Student: The target is a calponin-homology domain of human alpha-actinin-3: KQQRKTFTAWCNSHLRKAGTQIENIEEDFRNGLKLMLLLEVISGERLPRPDKGKMRFHKIANVNKALDFIASKGVKLVSIGAEEIVDGNLKMTLGMIWTIILRFA

The starting design is a 91-residue minibinder: HESPEERRERERELRELNAILLARLQEFIDYVRAVAADKERNGRVTEAQEKRVEELSIDVMEAWLEAEDVGEPAIPLDELVRIAKKYLALL

Structure prediction before any mutation:
């Protein structure tokens, strides 16, 4: 099913430039890695190196690297924290992508 | 395959979802304009105002996605983005 098809297509139009894609927008940003890659592609800038570990705190650290980058571009996410993204909270994940679309589209 | 009755029901649902989208968009616009007016008098946007703007922006996004799940949103995404950016630029 193609729920949230336009957001997913937007993300993938950029991620495919880096040789990857998402299949499920709720799940595929939870570890922070594709989120950081998306931000690098759309900004043309490098983010801090991701943690390669698989523990929850590695995922939180990676998502925080992404959120900090977004904040450095002048977009403050007041209500959206890394824990919600790692936990797969759909509303918070979609809100984050929406904010990215607003800043970089 | 969708029956004629199912299509009519889906079209009714889409009209309702698009009405909600337009209402959420108007709420967002009105609030952002009010915050911009306050900023001109007070010199800053408060944390509470920033939080409310974010919440209303997310409400618009959710309404848009609900309509997209059912059919064609009343406003294309690129136009929704243009409108949102236009008003956020006031802050």
């Amino acid at each position: 099913k193609q729920q949230r098809k336009t957001f997913t297509a937007w993300c993938n139009s950029h991620l495919r430039k880096a040789g990857t894609q998402i299949e499920n927008i709720e799940e595929d940003f939870r570890n922070g890695l594709k989120l950081m890659l998306l931000l690098e592609v759309i900004s043309g800038e490098r983010l801090p190196r991701p943690d390669k570990g698989k523990m929850r705190f590695h995922k939180i650290a990676n998502v925080n690297k992404a959120l900090d980058f977004i904040a450095s571009k002048g977009v403050k996410l007041v209500s959206i924290g890394a824990e919600e993204i790692v936990d797969g909270n759909l509303k918070m994940t979609l809100g984050m992508i929406w904010t990215i679309i607003l800043r970089f589209a | 395959h969708e029956s004629p009755e199912e299509r009519r029901e889906r079209e009714r649902e889409l009209r309702e979802l698009n009405a909600i989208l337009l209402a959420r968009l108007q709420e967002f616009i009105d609030y952002v304009r009010a915050v911009a007016a306050d900023k001109e008098r007070n010199g800053r946007v408060t944390e509470a105002q920033e939080k409310r703007v974010e919440e209303l922006s997310i409400d618009v996004m959710e309404a848009w996605l609900e309509a997209e799940d059912v059919g064609e949103p009343a406003i294309p995404l690129d136009e929704l983005v243009r409108i949102a950016k236009k008003y956020l630029a006031l802050l």

Where do they meet?

Tutor: Binder helices 2 and 3 cover a hydrophobic patch formed by the target's Phe7, Leu94, Trp98 and Leu102. Around it lie the target's Gln3 to Thr6, Lys91, and a loop from Lys76 to Ile80. Every structure and outcome here is a computed prediction, not a laboratory measurement.

Student: The first mutant has S57I and E68D, both in binder helix 2. Ser57 hydrogen-bonds to target Trp98, while Glu68 touches target Lys5 and hydrogen-bonds to Thr6. Is it stronger or weaker than its parent sequence?

Tutor: Far weaker, by prediction. Ile57 loses the side-chain hydrogen bond to Trp98, and Asp68 gains a salt bridge to Lys5 but loses Thr6's backbone. A branched isoleucine may fit poorly here, though the pair leaves the cause open.

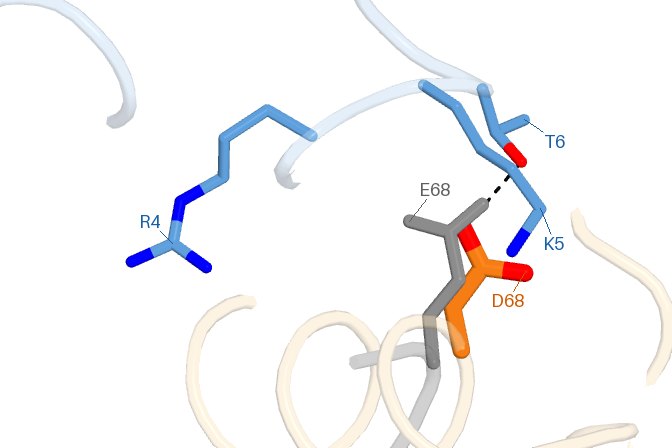
E68D beside target Arg4, Lys5 and Thr6, with the old side chain gray, the new orange and the target blue. These views use one predicted model apiece and draw its polar contacts as dashes; a bond that most other predictions lack is treated as absent in the text.

Student: Binder Asn42, in helix 1, has no steady contact, and Glu50, in helix 2, forms a salt bridge with target Lys76. Briefly: N42T with E50D, and binding?

Tutor: The pair improves predicted binding, so this becomes the parent sequence. Thr42 stays clear, while Asp50 keeps the bridge and also rests against Lys76. That small difference doesn't clearly explain the gain.

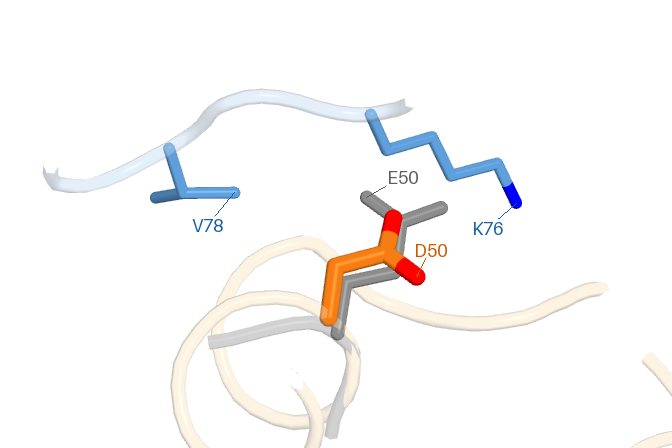
E50D near target Lys76 and Val78.

Student: Binder Glu47 grazes target Val78, and Leu77, in helix 3, lies against target Thr6 and Phe7. What happens to binding with E47Y and L77F?

Tutor: It likely goes up, and both are carried forward. Tyr47 leans on Val78, and Phe77 additionally reaches target Trp98 and Ile101. The larger ring plausibly fills the hydrophobic patch better, but neither substitution is tested alone.

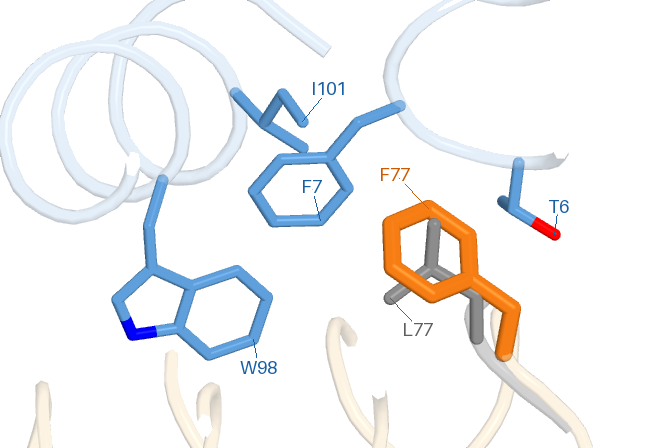
L77F among target Thr6, Phe7, Trp98 and Ile101.

Student: Y47I replaces that tyrosine on target Val78, and D59W replaces an aspartate that brushes target Lys91. Suppose I claim this mutant binds better. Do you agree?

Tutor: I disagree; it's predicted to be about equal, so the parent sequence stays. Ile47 loses Val78 and Trp59 hardly reaches Lys91, suggesting both positions are peripheral.

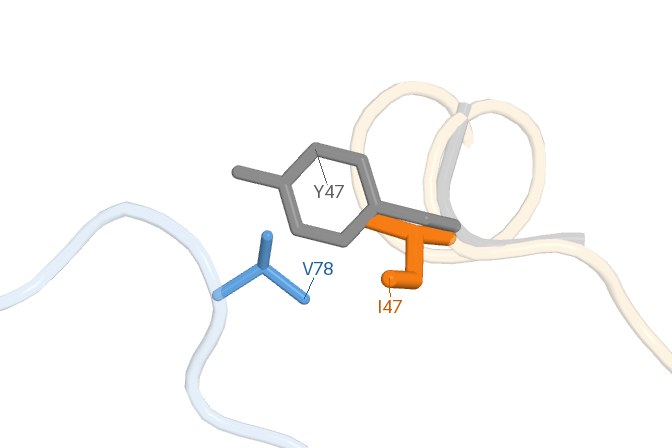
Y47I near target Val78.

Student: Binder Glu66 has no steady partner, while Lys85, in helix 3, touches target Leu102 and hydrogen-bonds to Ala105's backbone. Is the E66N, K85Q mutant stronger or weaker?

Tutor: Neither, it's modelled as on par. Asn66 skims target Gln2. Gln85 keeps both contacts and adds a bond to Leu102's backbone, so the positive charge seems dispensable.

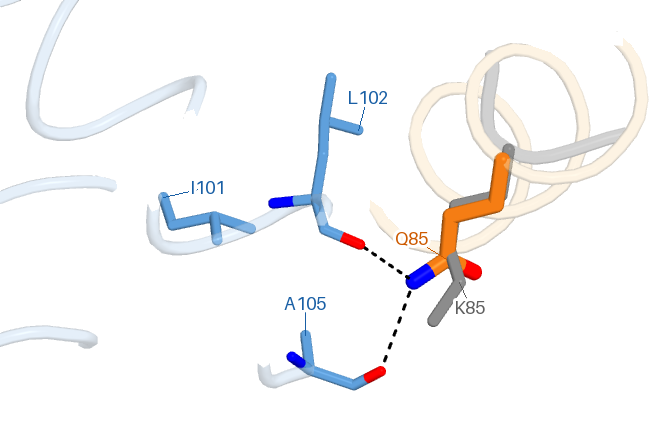
K85Q beside target Ile101, Leu102 and Ala105.

Student: Binder Met61, in helix 2, contacts target Phe7, Leu94 and Trp98, and Ala84, in helix 3, touches target Leu102. What do M61A and A84V do for binding?

Tutor: They improve it slightly in the prediction, and both join the parent sequence. Ala61 retains only Trp98, while Val84 touches Trp98 as well as Leu102. The added packing from valine may offset the lost methionine contacts.

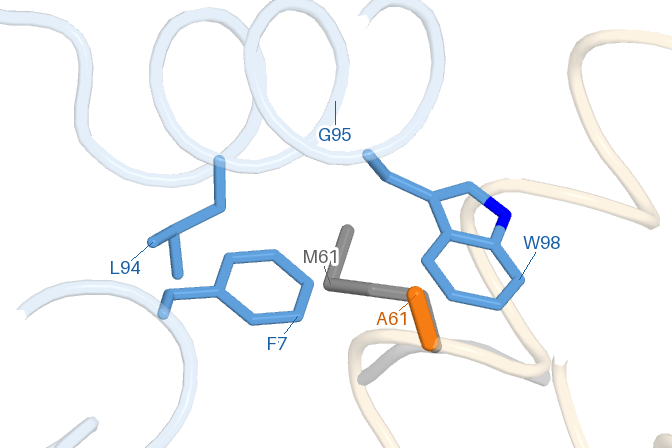
M61A facing target Phe7, Leu94, Gly95 and Trp98.

Student: Binder Glu54 hydrogen-bonds to the target loop at Val78 and Ser79, and Val84 has those two hydrophobic partners. What happens with E54Y and V84F?

Tutor: Binding likely goes down slightly. Tyr54 lies along the loop without hydrogen bonds, and Phe84 finds no new partner. Losing the polar contacts may be the cost, though crowding by phenylalanine could contribute.

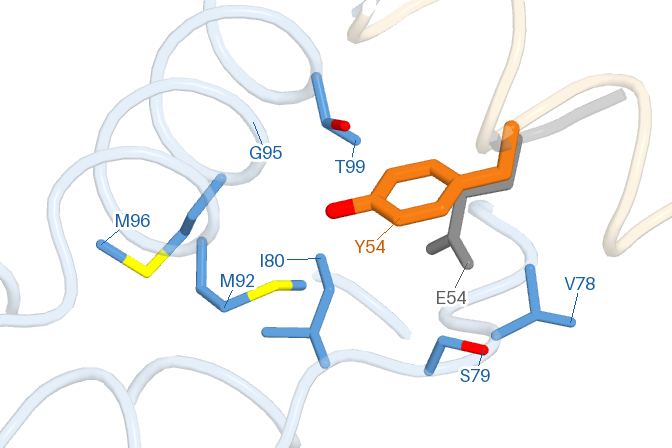
E54Y beside target Val78, Ser79 and Ile80.

Student: Binder Ala61 touches target Trp98, and Asp69 meets target Gln3 and Arg4's backbone. Claim: A61V with D69Q binds better. Agree or disagree?

Tutor: Disagree; the prediction is about equal. Val61 adds target Phe7, and Gln69 hydrogen-bonds to Gln3 instead of Arg4. Extra contact from position 61 apparently offers little.

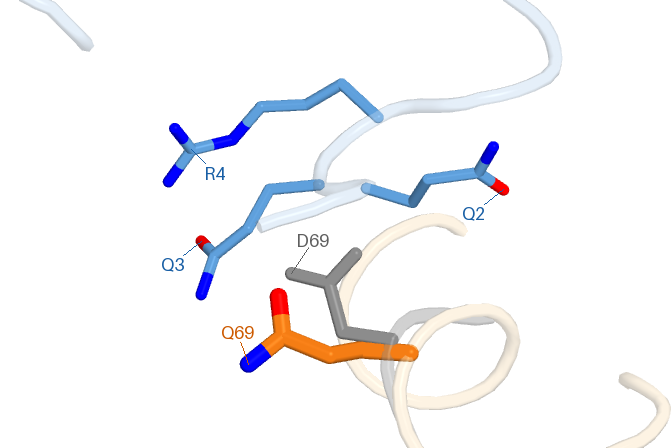
D69Q near target Gln2, Gln3 and Arg4.

Student: Binder Leu65, in helix 2, sits against target Arg4, Phe7 and Leu94, and Val81, in helix 3, against target Trp98. Is the L65Y, V81W mutant stronger or weaker?

Tutor: Weaker, as modelled. Tyr65 keeps those partners and adds target Leu90, but Trp81 leaves Trp98 for target Leu102 and Ala105. Binder Asp50 also loses its salt bridge. Two bulky rings may shift how the helices sit.

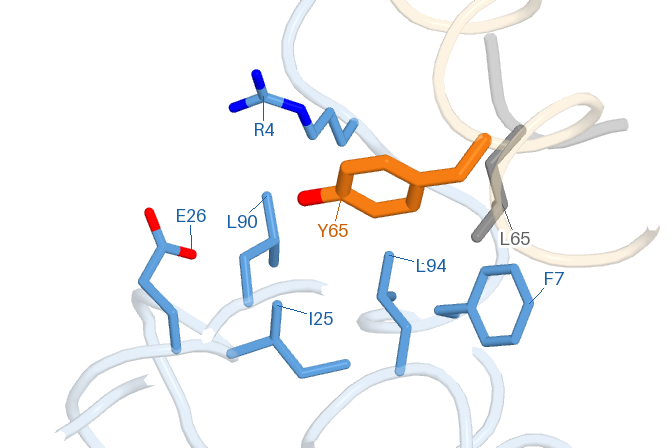
L65Y among target Arg4, Phe7, Leu90 and Leu94.

Student: Binder Glu68 holds target Lys5 and Thr6, while Glu72, in a loop, has no steady contact. Briefly, E68D with E72P?

Tutor: No real effect is predicted. Asp68 still hydrogen-bonds to Thr6, and Pro72 stays off the target. Aspartate seems tolerable, which casts suspicion on S57I in the first mutant, although the parent sequence differs.

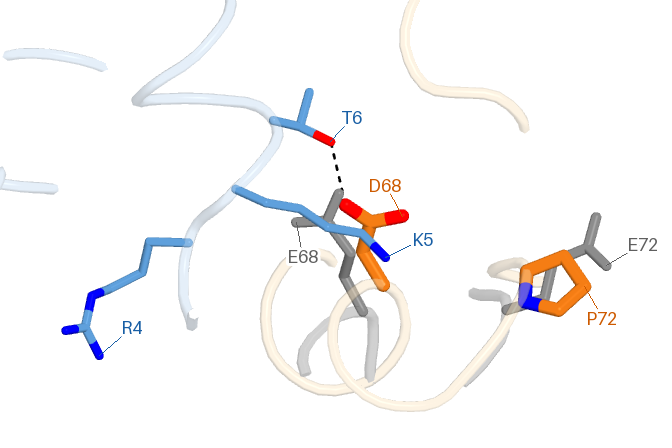
E68D and E72P with target Arg4, Lys5 and Thr6.

Student: In helix 3, binder Leu80 rests on target Trp98, and Lys85 meets target Leu102 and Ala105. What happens with L80F and K85I?

Tutor: Predicted binding drops sharply. No reliable bound arrangement emerges, so there are no contacts to explain it. Crowding at Trp98 and loss of the hydrogen bond to Ala105 are only guesses.

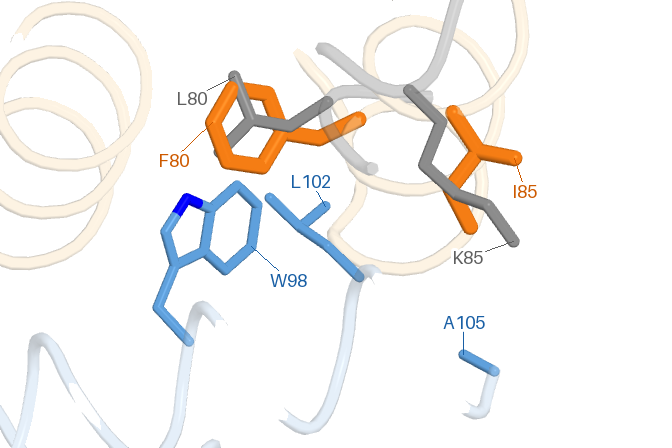
K85I and L80F with target Trp98, Leu102 and Ala105.

Student: K85R changes that same lysine, and D50E changes the aspartate paired with target Lys76. Would you agree that this mutant beats the parent sequence?

Tutor: No, it's expected to bind about equally. Glu50 loses Lys76, while Arg85 hydrogen-bonds to the backbones of target Ile101, Leu102 and Ala105. The effects may cancel, or both may be small.

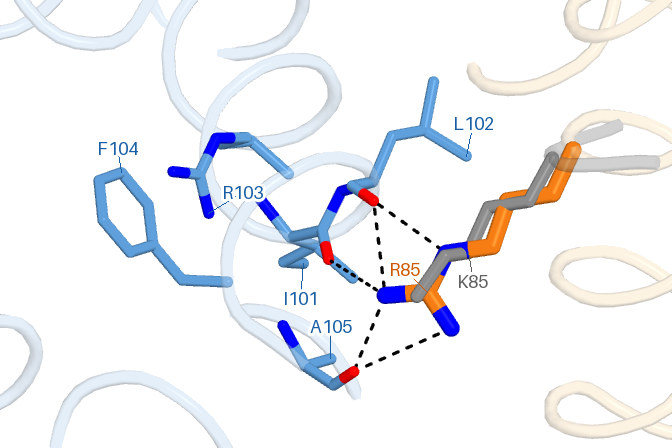
K85R beside target Ile101 through Ala105.

Student: Binder Glu54 hydrogen-bonds to target Val78 and Ser79, and Glu68 to target Thr6. Do E54Q and E68T make a stronger or weaker binder?

Tutor: A much weaker one, by prediction. Gln54 still bonds to the loop, but Thr68 loses target Lys5 and Thr6, and both salt bridges to target Lys91 disappear. Threonine may be unable to anchor this end of helix 2, though E54Q could share the blame.

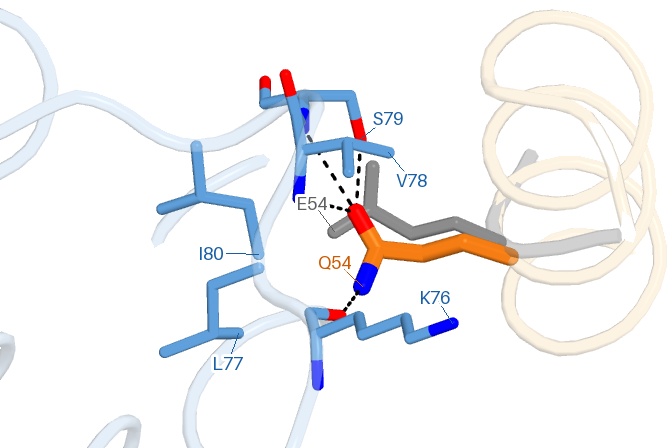
E54Q along the target loop from Lys76 to Ile80.

Student: Binder Tyr47 leans on target Val78, and Pro76, in a loop, has no steady partner. In short, Y47E with P76S?

Tutor: Predicted binding is essentially unchanged. Glu47 only grazes Val78, and Ser76 stays clear. Since the tyrosine seems expendable, L77F probably supplies most of their earlier joint gain.

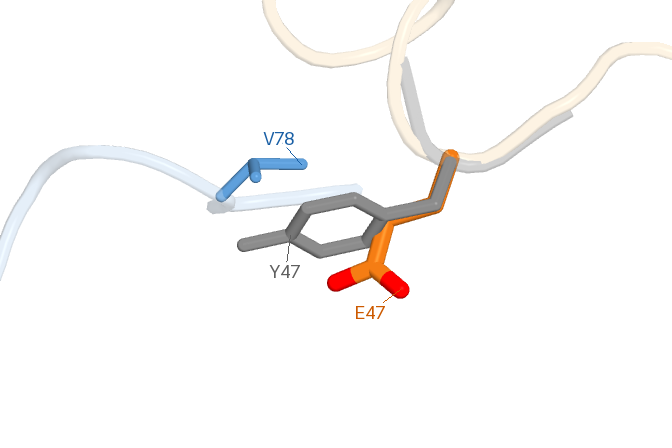
Y47E near target Val78.

Student: Binder Asp50 pairs with target Lys76, and Ser57 hydrogen-bonds to target Trp98. Where does binding go with D50Q and S57M?

Tutor: It likely stays put. Gln50 trades Lys76 for target Val78. Met57 keeps the backbone hydrogen bond and lies against target Trp98 and Leu102. A flexible, unbranched chain may fit where isoleucine struggles.

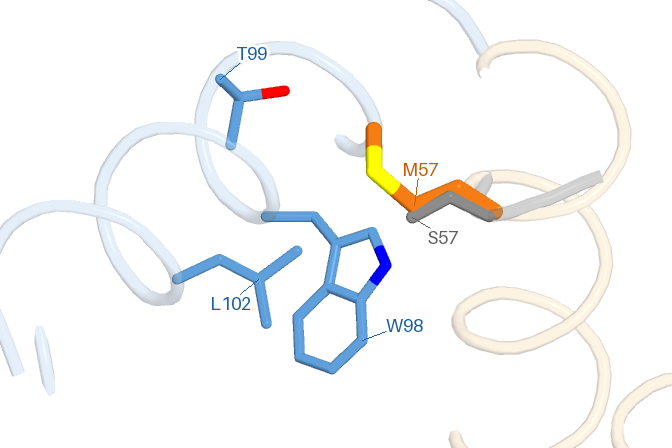
S57M beside target Trp98, Thr99 and Leu102.

Student: Binder Ile58, in helix 2, contacts target Ile80, Lys91 and Gly95, while binder Leu80 touches target Trp98. Claim: I58Y with L80M binds better. Agree?

Tutor: Disagree; it's predicted to bind worse. Met80 keeps Trp98. Tyr58 hydrogen-bonds to target Thr99 but leaves Lys91, which also loses its salt bridge with binder Asp59. The ring may be too large for the space over Gly95, though L80M isn't cleared.

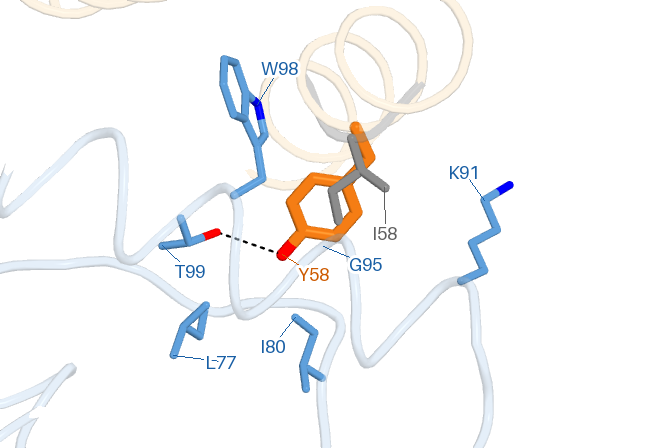
I58Y among target Ile80, Lys91, Gly95 and Thr99.

Student: Binder Leu65 covers target Arg4, Phe7 and Leu94, and Glu68 grips target Lys5 and Thr6. Is the L65Q, E68T mutant stronger or weaker?

Tutor: Weaker, in the prediction. Gln65 retains only Leu94, and Thr68 turns to target Gln3. Reduced hydrophobic cover and the missing Thr6 bonds could both matter.

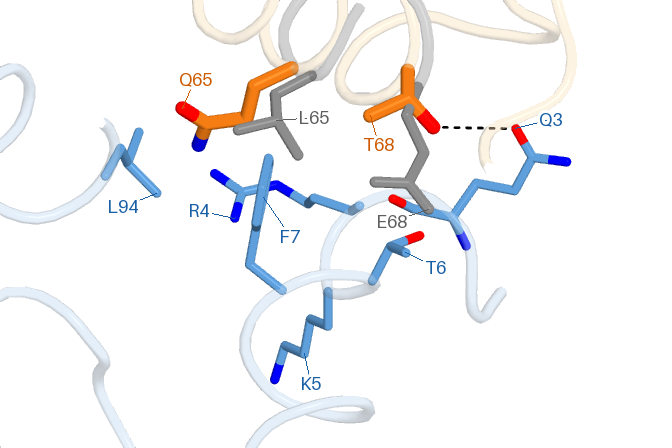
E68T and L65Q with target Gln3 through Phe7 and Leu94.

Student: Binder Asp30, in helix 1, has no steady contact, and Asp50 bridges to target Lys76. Briefly: D30T with D50E, and binding?

Tutor: No appreciable effect is expected. Thr30 stays away, and Glu50 gives up Lys76, just brushing target Val78. That salt bridge appears optional in this parent sequence.

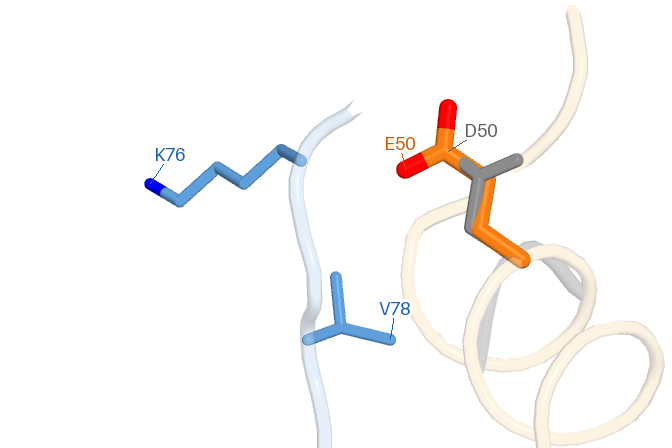
D50E near target Lys76 and Val78.

Student: Binder Glu11, in helix 1, is off the interface, and Ser57 bonds to target Trp98. What happens with E11L and S57N?

Tutor: Binding likely holds level. Leu11 makes no steady contact, and Asn57 keeps both hydrogen bonds to Trp98, so another small polar residue seems to serve.

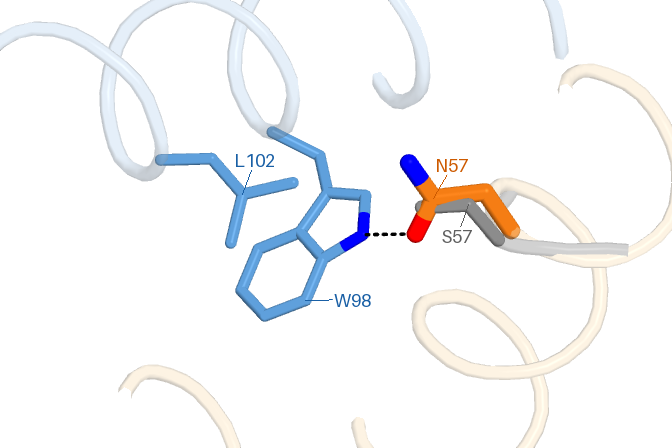
S57N beside target Trp98 and Leu102.

Student: Which design ranks best overall?

Tutor: The one carrying N42T, E47Y, E50D, M61A, L77F and A84V. It is predicted to bind far better than the start, with a confidently modelled interface: HESPEERRERERELRELNAILLARLQEFIDYVRAVAADKERTGRVTYAQDKRVEELSIDVAEAWLEAEDVGEPAIPFDELVRIVKKYLALL

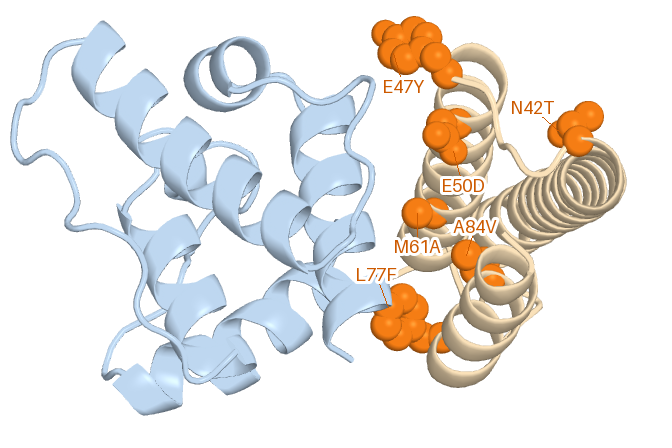
The final complex, with the target pale blue, the binder pale orange and side chains that differ from the start as orange spheres.

Student: So what does this target want from a binder?

Tutor: The predictions favor well-fitted hydrophobic cover around the target's Trp98, Phe7 and Leu102. On the binder, that means phenylalanine at 77 and aliphatic residues elsewhere: Ile58, Leu65, Leu80, Val81 and Val84, with alanine or valine sufficient at 61.

Around that core, they favor hydrogen bonds: binder Glu54 to the target loop, an acidic residue at 68 for target Thr6, and a long polar side chain at 85 for the backbone of target Ala105. Binder position 57 accepts serine, asparagine or methionine, while 47 and 50 are forgiving.

They disfavor mutants with threonine at 68, glutamine at 65, isoleucine at 57 or 85, or aromatic rings at 58, 65, 80 or 81, and mildly the one with rings at 54 and 84. Because the substitutions come in pairs, each warning about a single position remains an inference.